# Replacements in a minibinder against CwlM

The target is N-acetylmuramoyl-L-alanine amidase CwlM from Thomasclavelia.

Target sequence: MIMTAEQLVEKVKEIANSVTVYKLGTFGNKTINGKRQWDCSGLLKGILWGYPENGKYASNGVLDQNADTIISNCLDISNDFSNIMPGEVVWIKGHMGIYIGDGKVVEATPNWDNGVQISTCANIVNGAKKRKWLKHGKSPYIEYLQENIVNNWIACLQLECNKQGFSNQKVDGIAGKVTLASCPQLSNKSKGKITALVQERLNNLGYNCGSIDGINGDNTQKAIKKFQQDNGLQVDGIVGKNTWKCLLMI

Starting binder sequence: MTAKELDKLIDELEELYIAVKDFYARHAPKMGPKERKRVQELLDFMEDLLRRLHREYRRLKRREQ

This is the structural model for those sequences.
């Protein structure tokens, strides 16, 4: 059976919650001082070779590749992080991690005492310095199923757009042209649940609105304008179609 | 040294570590055993150094609050 992106994400989260240390050339196959050893590409390979049970490593048709070769053999390689899916490889020259959703990556690095940890995906989360990636892509050994990767925030937005009479769309957590067309323009002092959803989205992207009160006040206006600036949009504080497109990551 | 200054140093050293790792991956097949061992020892040293510096970073961060 081919591993799903959901299974990969759960396994790397389990490893990140375990006692680990970084060591070049390892894939969970060795320990030192009670700490299991991993390197950046070994995190993926070790799982595909049969970790976590440790007793039955096998190639499983999976090549032994370093980070640079792994990314070169991915499908859908892109430098546009707006459409990244959980379970994708994230990469810079000589290093990689696994995107786990919600602006988070699991990676193994010598910087940390616990070598495998969750880090922030700076490509997605504003103000995060570490780590910004150059590319992402889908491992050919992983199955990425659309129905297994639902965005709860988009689903909440779709539902609210339906409730307020802006649409009668399927609430599937996948933003398409209907979702974009359904999003109302929001301006200074806008109020309501859709404003609260924008605040939640901006906060999760690192644009601090403060409390999620559903009121497009001064803090939310500052966050919208910063978001617009960073995305090359007109800096007017108005959430129109172009700003919605960026918030939806489409 | 401040936590901010140490954080910047750690970032620079990590970039260097990745560059040395990339150099080793590209050239190791053409290296002799002694050369490979020396570069591996350098990589091992850099891994340990980065861990020690990150521990110091956390210590300074707490102190500076």
């Amino acid at each position: 059976m081919i591993m799903t992106a959901e299974q990969l994400v759960e396994k790397v989260k389990e490893i990140a919650n375990s006692v680990t240390v970084y060591k070049l050339g390892t894939f969970g196959n060795k320990t030192i001082n009670g700490k299991r050893q991993w390197d950046c590409s070994g995190l993926l390979k070790g799982i595909l070779w049969g970790y976590p049970e440790n007793g039955k490593y096998a190639s499983n048709g999976v090549l032994d590749q370093n980070a640079d070769t792994i990314i070169s053999n991915c499908l859908d390689i892109s430098n546009d992080f707006s459409n990244i899916m959980p379970g994708e490889v994230v990469w810079i020259k000589g290093h990689m991690g696994i995107y786990i959703g919600d602006g988070k990556v699991v990676e193994a690095t010598p910087n940390w005492d616990n070598g495998v940890q969750i880090s922030t995906c700076a490509n997605i989360v504003n103000g995060a310095k570490k780590r910004k990636w150059l590319k992402h892509g889908k491992s050919p050994y992983i199955e990425y199923l659309q129905e297994n990767i639902v965005n709860n925030w988009i689903a909440c937005l779709q539902l609210e757009c339906n409730k307020q009479g802006f649409s009668n769309q399927k609430v599937d957590g996948i933003a398409g042209k209907v979702t974009l067309a359904s999003c109302p323009q929001l301006s200074n002092k806008s109020k309501g649940k859709i404003t609260a959803l924008v605040q939640e989205r901006l906060n999760n992207l690192g644009y601090n609105c403060g409390s999620i009160d559903g009121i497009n006040g001064d803090n939310t206006q500052k966050a919208i304008k910063k978001f617009q600036q960073d995305n090359g949009l007109q800096v007017d504080g108005i959430v129109g179609k172009n700003t919605w497109k960026c918030l939806l990551m489409i | 040294m401040t936590a901010k200054e140490l954080d910047k140093l750690i970032d620079e050293l990590e970039e260097l570590y990745i560059a040395v790792k990339d150099f080793y991956a590209r050239h190791a097949p053409k290296m002799g055993p002694k050369e490979r061992k020396r570069v591996q020892e350098l990589l091992d040293f850099m891994e340990d150094l980065l861990r020690r510096l990150h521990r110091e970073y956390r210590r300074l961060k707490r102190r500076e609050q």

All structures and binding outcomes here are predictions from modelled interfaces, not measurements.

## 1. K21G, D22S

K21G with D22S is a large predicted loss against the starting design, which remains the template. In the binder's first helix, Lys21 hydrogen-bonds to target Tyr22 and the Gly94 backbone and rests against Leu24. Binder Asp22 pairs with target Lys93 but sits near the like-charged Asp68. The mutant cannot be placed reliably on the target. Glycine removes a well-connected side chain and tends to destabilize helices, making it the likelier cause.

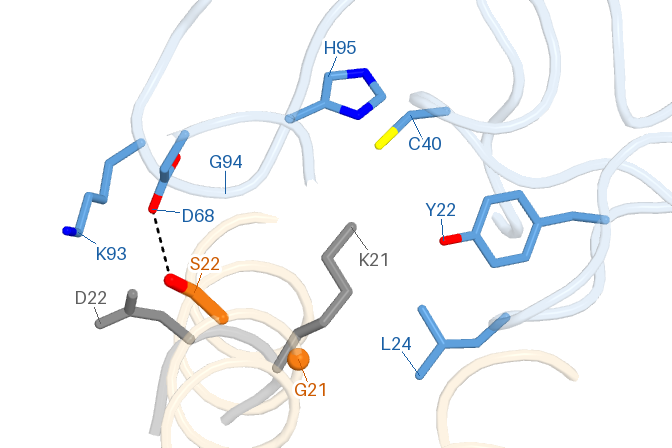
K21G and D22S near target Tyr22, Leu24, Asp68, Lys93 and Gly94, with old side chains gray, new ones orange and target residues blue. These views use one predicted model apiece and draw its polar contacts as dashes; some don't hold up in repeat predictions, and the text doesn't count them.

## 2. I18S, K21R, E47D, R58L

The mutant carrying I18S, K21R, E47D and R58L underperforms badly in silico and is dropped. Beyond the Lys21 contacts, it puts at risk binder Ile18 against target Gly94 and His95, binder Glu47 against target Tyr22 and Pro110, and the salt bridge from binder Arg58 to target Asp113. With both helices altered and no dependable docked structure, the blame cannot be assigned.

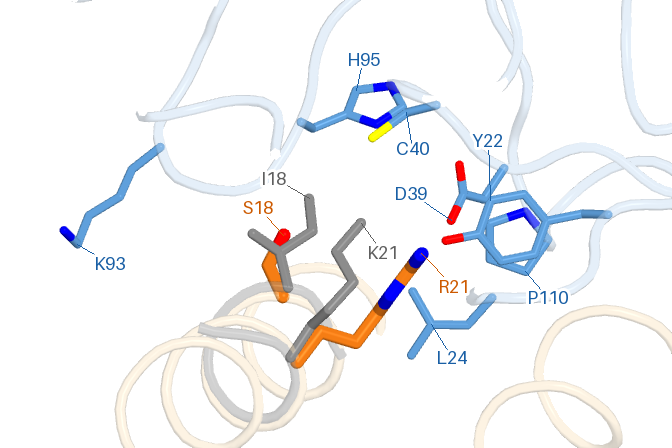
K21R and I18S laid onto the template's pose, near target Tyr22, Leu24 and His95.

## 3. D7Y, L43D

Together, D7Y and L43D are expected to hurt greatly, so the template stands. Binder Asp7 forms a salt bridge with target Lys129, while binder Leu43 only grazes target Leu24. No clear binding arrangement emerges for the mutant. Tyrosine cannot keep the charge pair, and aspartate may disturb the second helix where a nonpolar residue sits in the template.

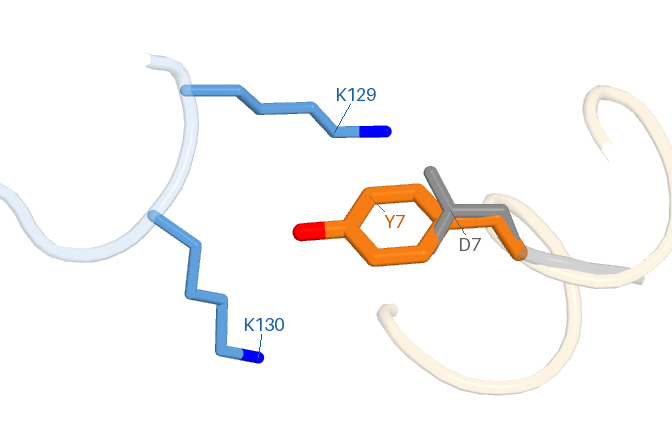
D7Y laid onto the template's pose, beside target Lys129 and Lys130.

## 4. I10A, Q40R

I10A with Q40R gives a predicted gain and becomes the template. Binder position 10 skims target Asn111 before and after, and position 40 has no lasting target contact in either model. The differences lie elsewhere: binder Asp11 gains a hydrogen bond to target Asn111 as binder Glu14 loses one, and binder His54 now reaches the target's Asn111 backbone and Asp113. The smaller alanine may let the helices settle against this loop, though neither replacement is tested alone.

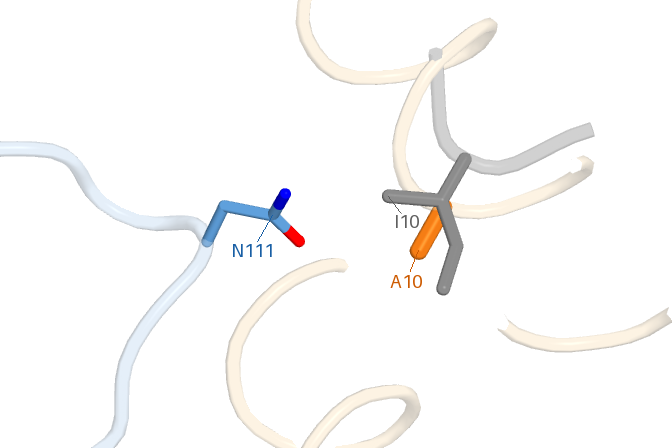
I10A beside target Asn111.

## 5. Y17V, E47F

A large predicted loss follows from Y17V and E47F, and neither is kept. Binder Tyr17 and Glu47 both lie against target Tyr22 and Pro110. The binder's tyrosine also hydrogen-bonds to target Tyr22, and its glutamate pairs with target Lys23. The mutant's placement is uncertain. Neither new side chain can make those polar interactions, suggesting that hydrophobicity alone does not satisfy this patch.

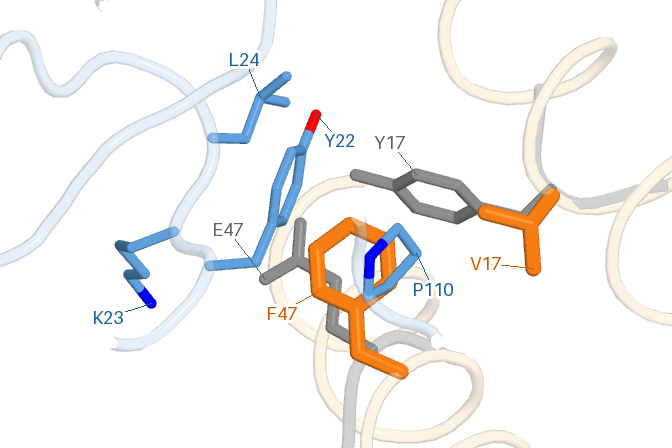
E47F and Y17V with target Tyr22, Lys23, Leu24 and Pro110.

## 6. A10Y, R55Y

With A10Y and R55Y, the mutant underperforms the template by a wide margin in silico and is discarded. Binder Tyr10 gains a hydrogen bond to the target's Pro110 backbone, and position 55 trades a salt bridge with target Asp113 for contact with Trp112. Binder Arg51 also gains contacts, but Asp11 loses its hydrogen bond to target Asn111, and binder Glu14 loses its hold on target Thr109 and Asn111. The added bulk plausibly displaces a more valuable polar network.

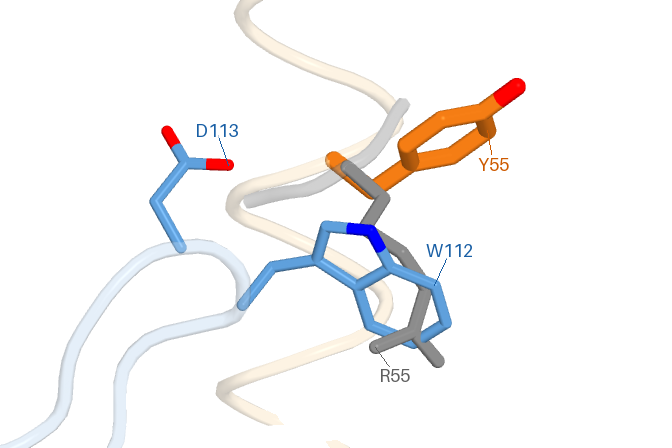
R55Y beside target Trp112 and Asp113.

## 7. R26Q, E47L

R26Q and E47L are expected to hurt, leaving the template unchanged. Binder Gln26 escapes the repulsion between Arg26 and target Lys93 but gives up a salt bridge with target Asp68. Binder Leu47 still covers target Tyr22 and Pro110 but cannot pair with Lys23. The hydrogen bond from binder Lys21 to target Tyr22 also disappears. These polar losses may outweigh the relief from repulsion.

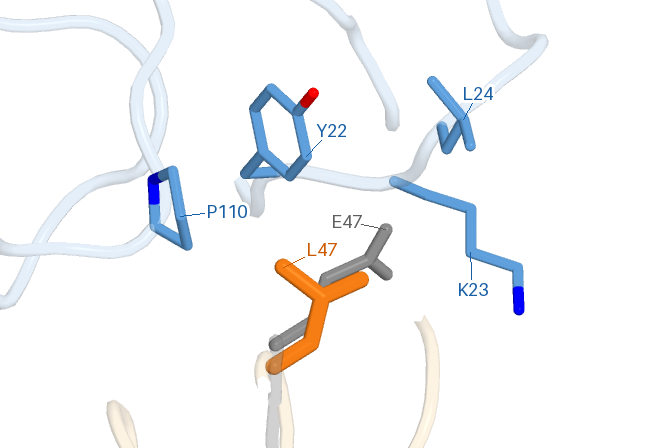
E47L with target Tyr22, Lys23, Leu24 and Pro110.

## 8. E15S, D22S, H54R, R58K

The combination of E15S, D22S, H54R and R58K outperforms the template in silico and takes its place. Binder Ser22 hydrogen-bonds to target Asp68, replacing an encounter between like charges. Binder Arg54 keeps the hydrogen bond to the target's Asn111 backbone and adds one to its side chain. Binder Lys58 forms a salt bridge with target Asp113, although binder Arg55 loses its own. Position 15 makes no persistent contact either way.

Better polar matching probably explains the gain, but the credit cannot be divided. Because Ser22 is tolerated here, K21G looks more responsible for the loss in mutant 1.

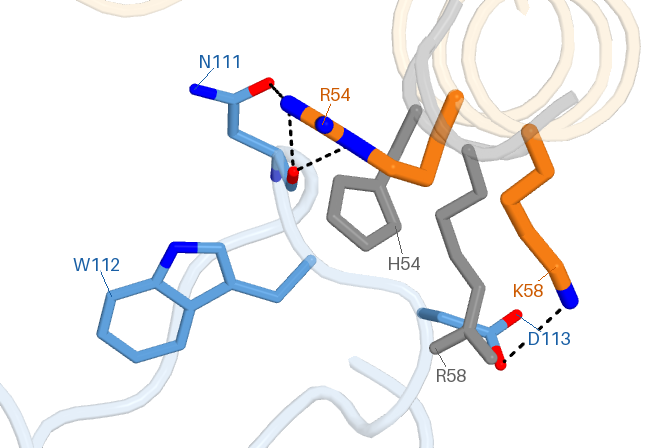
H54R and R58K with target Asn111, Trp112 and Asp113.

## 9. I18L, E47R

I18L plus E47R produces a large predicted loss and is set aside. The model finds no trustworthy orientation for this mutant. Arginine puts a positive charge where binder Glu47 pairs with target Lys23, which could turn attraction into repulsion. Leucine branches differently from binder Ile18 and may also fit target Gly94 and His95 less well.

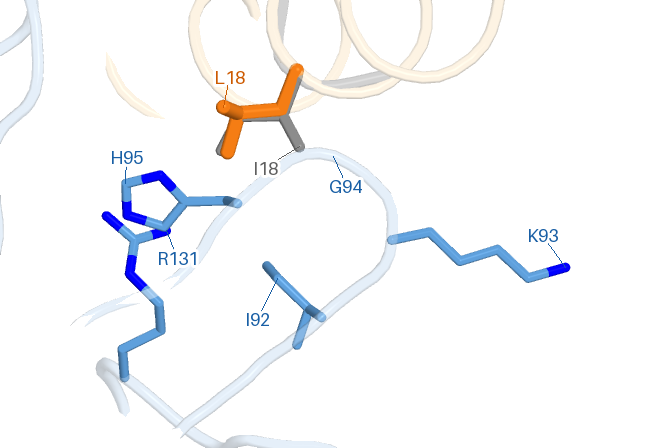
I18L laid onto the template's pose, near target Lys93, Gly94 and His95.

## 10. A25E, E41A

A25E and E41A are expected to help, and both enter the template. Binder Ala25 only brushes target Asn66, whereas the longer Glu25 rests against it. Binder position 41 has no sustained target contact with either side chain. Elsewhere, binder Arg51 regains target Val21, while binder Ser22 and Leu43 loosen from target Lys93 and Leu24, respectively. Extra reach toward a polar neighbour is a possible explanation, though the contact changes are mixed.

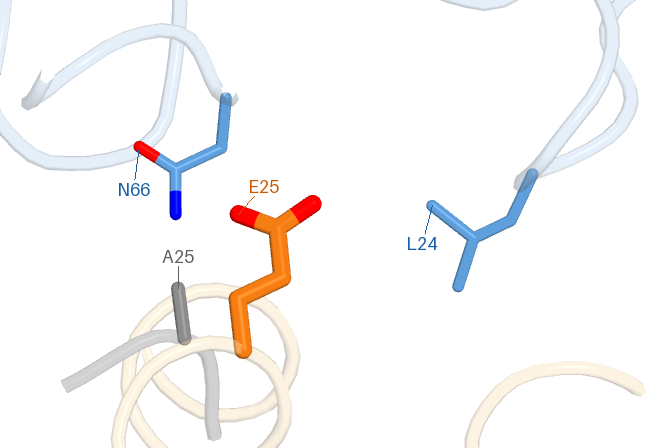
A25E near target Leu24 and Asn66.

## 11. A10D, E14T, L43I, E47D

The mutant with A10D, E14T, L43I and E47D underperforms severely in silico and is not retained. In the template, binder Glu14 forms salt bridges with target Lys130 and Arg131, hydrogen-bonds to Thr109 and lies against Asn111. Short, neutral threonine is unlikely to do the same. Binder Ala10 and Leu43 have only marginal contacts to lose, while Asp47 may fall short of target Lys23. Without a reliable complex, these remain inferences.

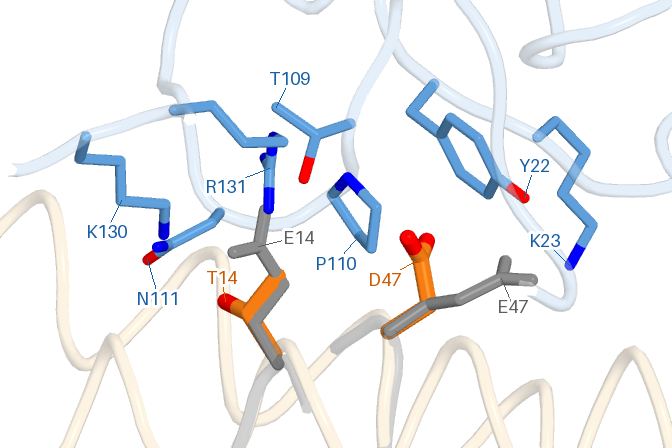
E14T and E47D laid onto the template's pose, near target Tyr22, Lys23, Thr109, Lys130 and Arg131.

## 12. E14Y, S22F, E25F, E47Y

Introducing E14Y, S22F, E25F and E47Y is expected to hurt greatly, and the template stays. The aromatic side chains remove the binder's charge partners for target Lys130, Arg131 and Lys23, along with the hydroxyl that bonds to Asp68. They also add bulk near target Asn66. No convincing binding mode is found, consistent with crowding, lost polar pairing or both.

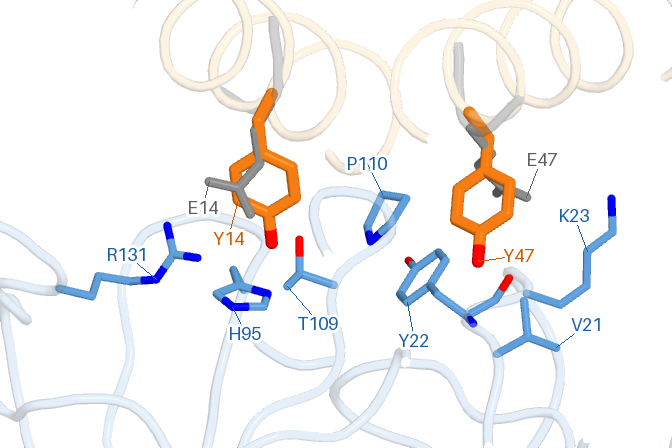
E14Y and E47Y laid onto the template's pose, near target Tyr22, Lys23, Thr109, Pro110 and Arg131.

## 13. E47D, R51K

E47D with R51K is about neutral in silico, so the template is kept. Binder Asp47 retains contact with target Pro110 but loses Tyr22, Lys23 and Leu24. Binder Lys51 preserves the hydrogen bond to the target's Tyr22 backbone while releasing Val21. The contacts do not explain why this costs so little. The result suggests that the Glu47 salt bridge is dispensable here, and that E47D alone does not account for mutants 2 and 11.

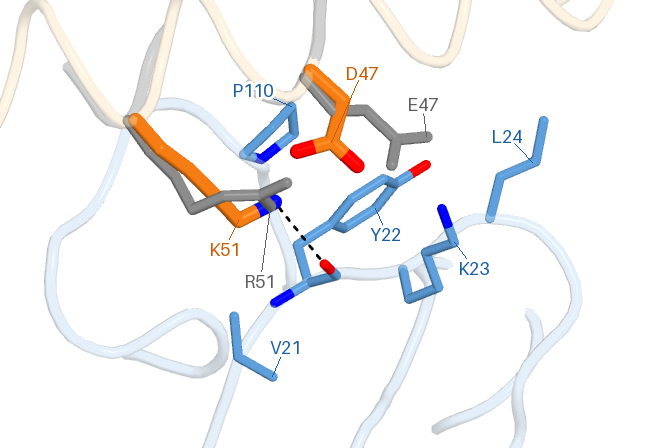
E47D and R51K with target Val21, Tyr22, Lys23, Leu24 and Pro110.

## 14. E25K, R54M

E25K and R54M bring a predicted loss and are dropped. Binder Met54 still lies against target Trp112 and Asp113 but lacks the arginine's hydrogen bonds to Asn111. Binder Lys25 makes only glancing contact with target Leu24 and Asn66, and binder Ser22 loses its bond to target Asp68. Either site could be responsible, since both lose hydrogen bonding.

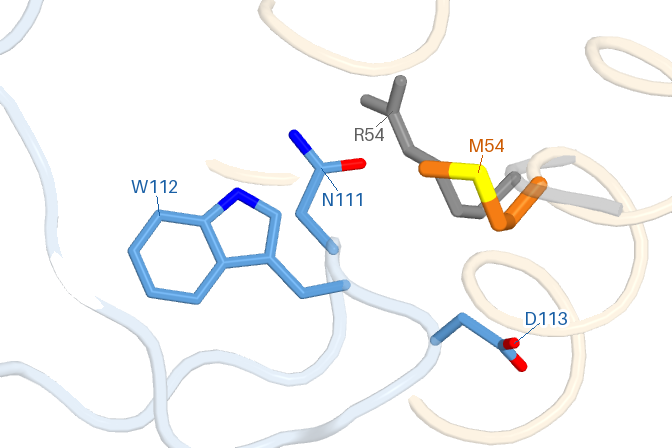
R54M beside target Asn111, Trp112 and Asp113.

## 15. A10T, Y17M

The pair A10T and Y17M underperforms in silico and is not carried forward. Binder Thr10 adds a hydrogen bond to target Asn111. Binder Met17 keeps contact with target Pro110 but loses both the packing and the hydrogen bond with Tyr22. Taken with mutant 5, this suggests that the ring and hydroxyl of Tyr17 matter, although neither mutant isolates that position.

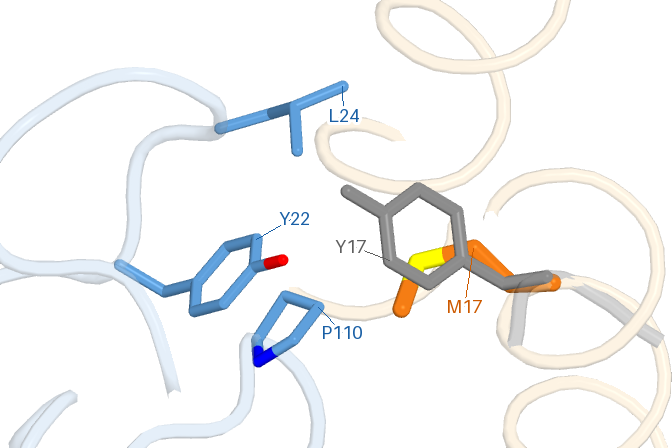
Y17M with target Tyr22, Leu24 and Pro110.

## 16. R26G, E35A, V39L, R51I

R26G, E35A, V39L and R51I leave the prediction essentially unchanged, and the template remains. Binder Gly26 removes a like charge near target Lys93, while binder positions 35 and 39 stay clear of lasting contact. Binder Ile51 loses the hydrogen bond to the target's Tyr22 backbone and only grazes Val21 and Pro110. These effects may cancel, or each may be small.

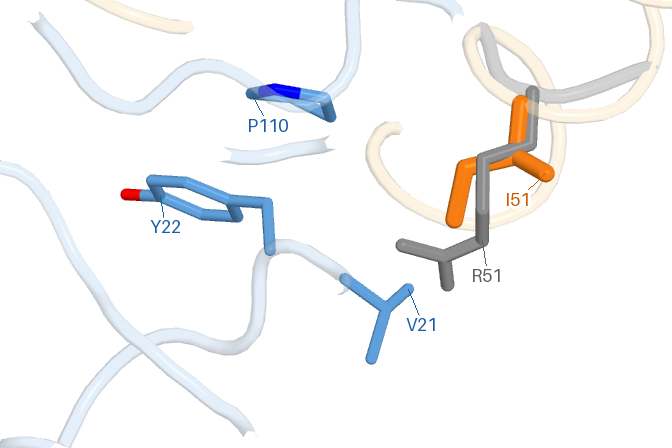
R51I near target Val21, Tyr22 and Pro110.

## The final design

Mutant 10 is the best design overall, with a large predicted gain over the start. It carries I10A, E15S, D22S, A25E, Q40R, E41A, H54R and R58K, and its interface is modelled with confidence.

Final binder sequence: MTAKELDKLADELESLYIAVKSFYERHAPKMGPKERKRVRALLDFMEDLLRRLRREYKRLKRREQ

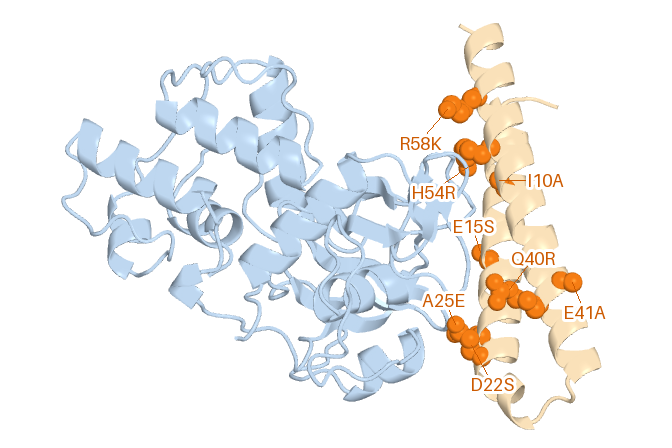
The whole final complex, with the target pale blue, the binder pale orange and side chains that differ from the start as orange spheres.

## What this target wants from a binder

Every mutant combines replacements, so preferences at single positions are inferred.

On the binder's first helix, the predictions favor glutamate at 14 for target Lys130, Arg131 and Thr109, supported by aspartate at 11. They favor tyrosine at 17 against target Tyr22 and Pro110, isoleucine at 18 over Gly94 and His95, and lysine at 21 linking Tyr22 and Gly94. Small side chains suit binder positions 10 and 22, with alanine near target Asn111 and serine facing Asp68, while glutamate at 25 reaches Asn66.

On the second helix, the predictions favor arginine at 54 to hydrogen-bond with target Asn111 and lysine at 58 to pair with Asp113. Binder Asp44 and Leu50, never replaced, meet target Lys23 and the Pro110–Asn111 loop, respectively. Binder position 47 does best with an acidic residue of either length, whereas positions 26 and 51 appear more forgiving.

The predictions disfavor glycine at binder position 21, bulky aromatics at 10, 14, 22 or 47, a positive charge at 47, and nonpolar replacements that give up the hydrogen bonds of Tyr17 or Arg54.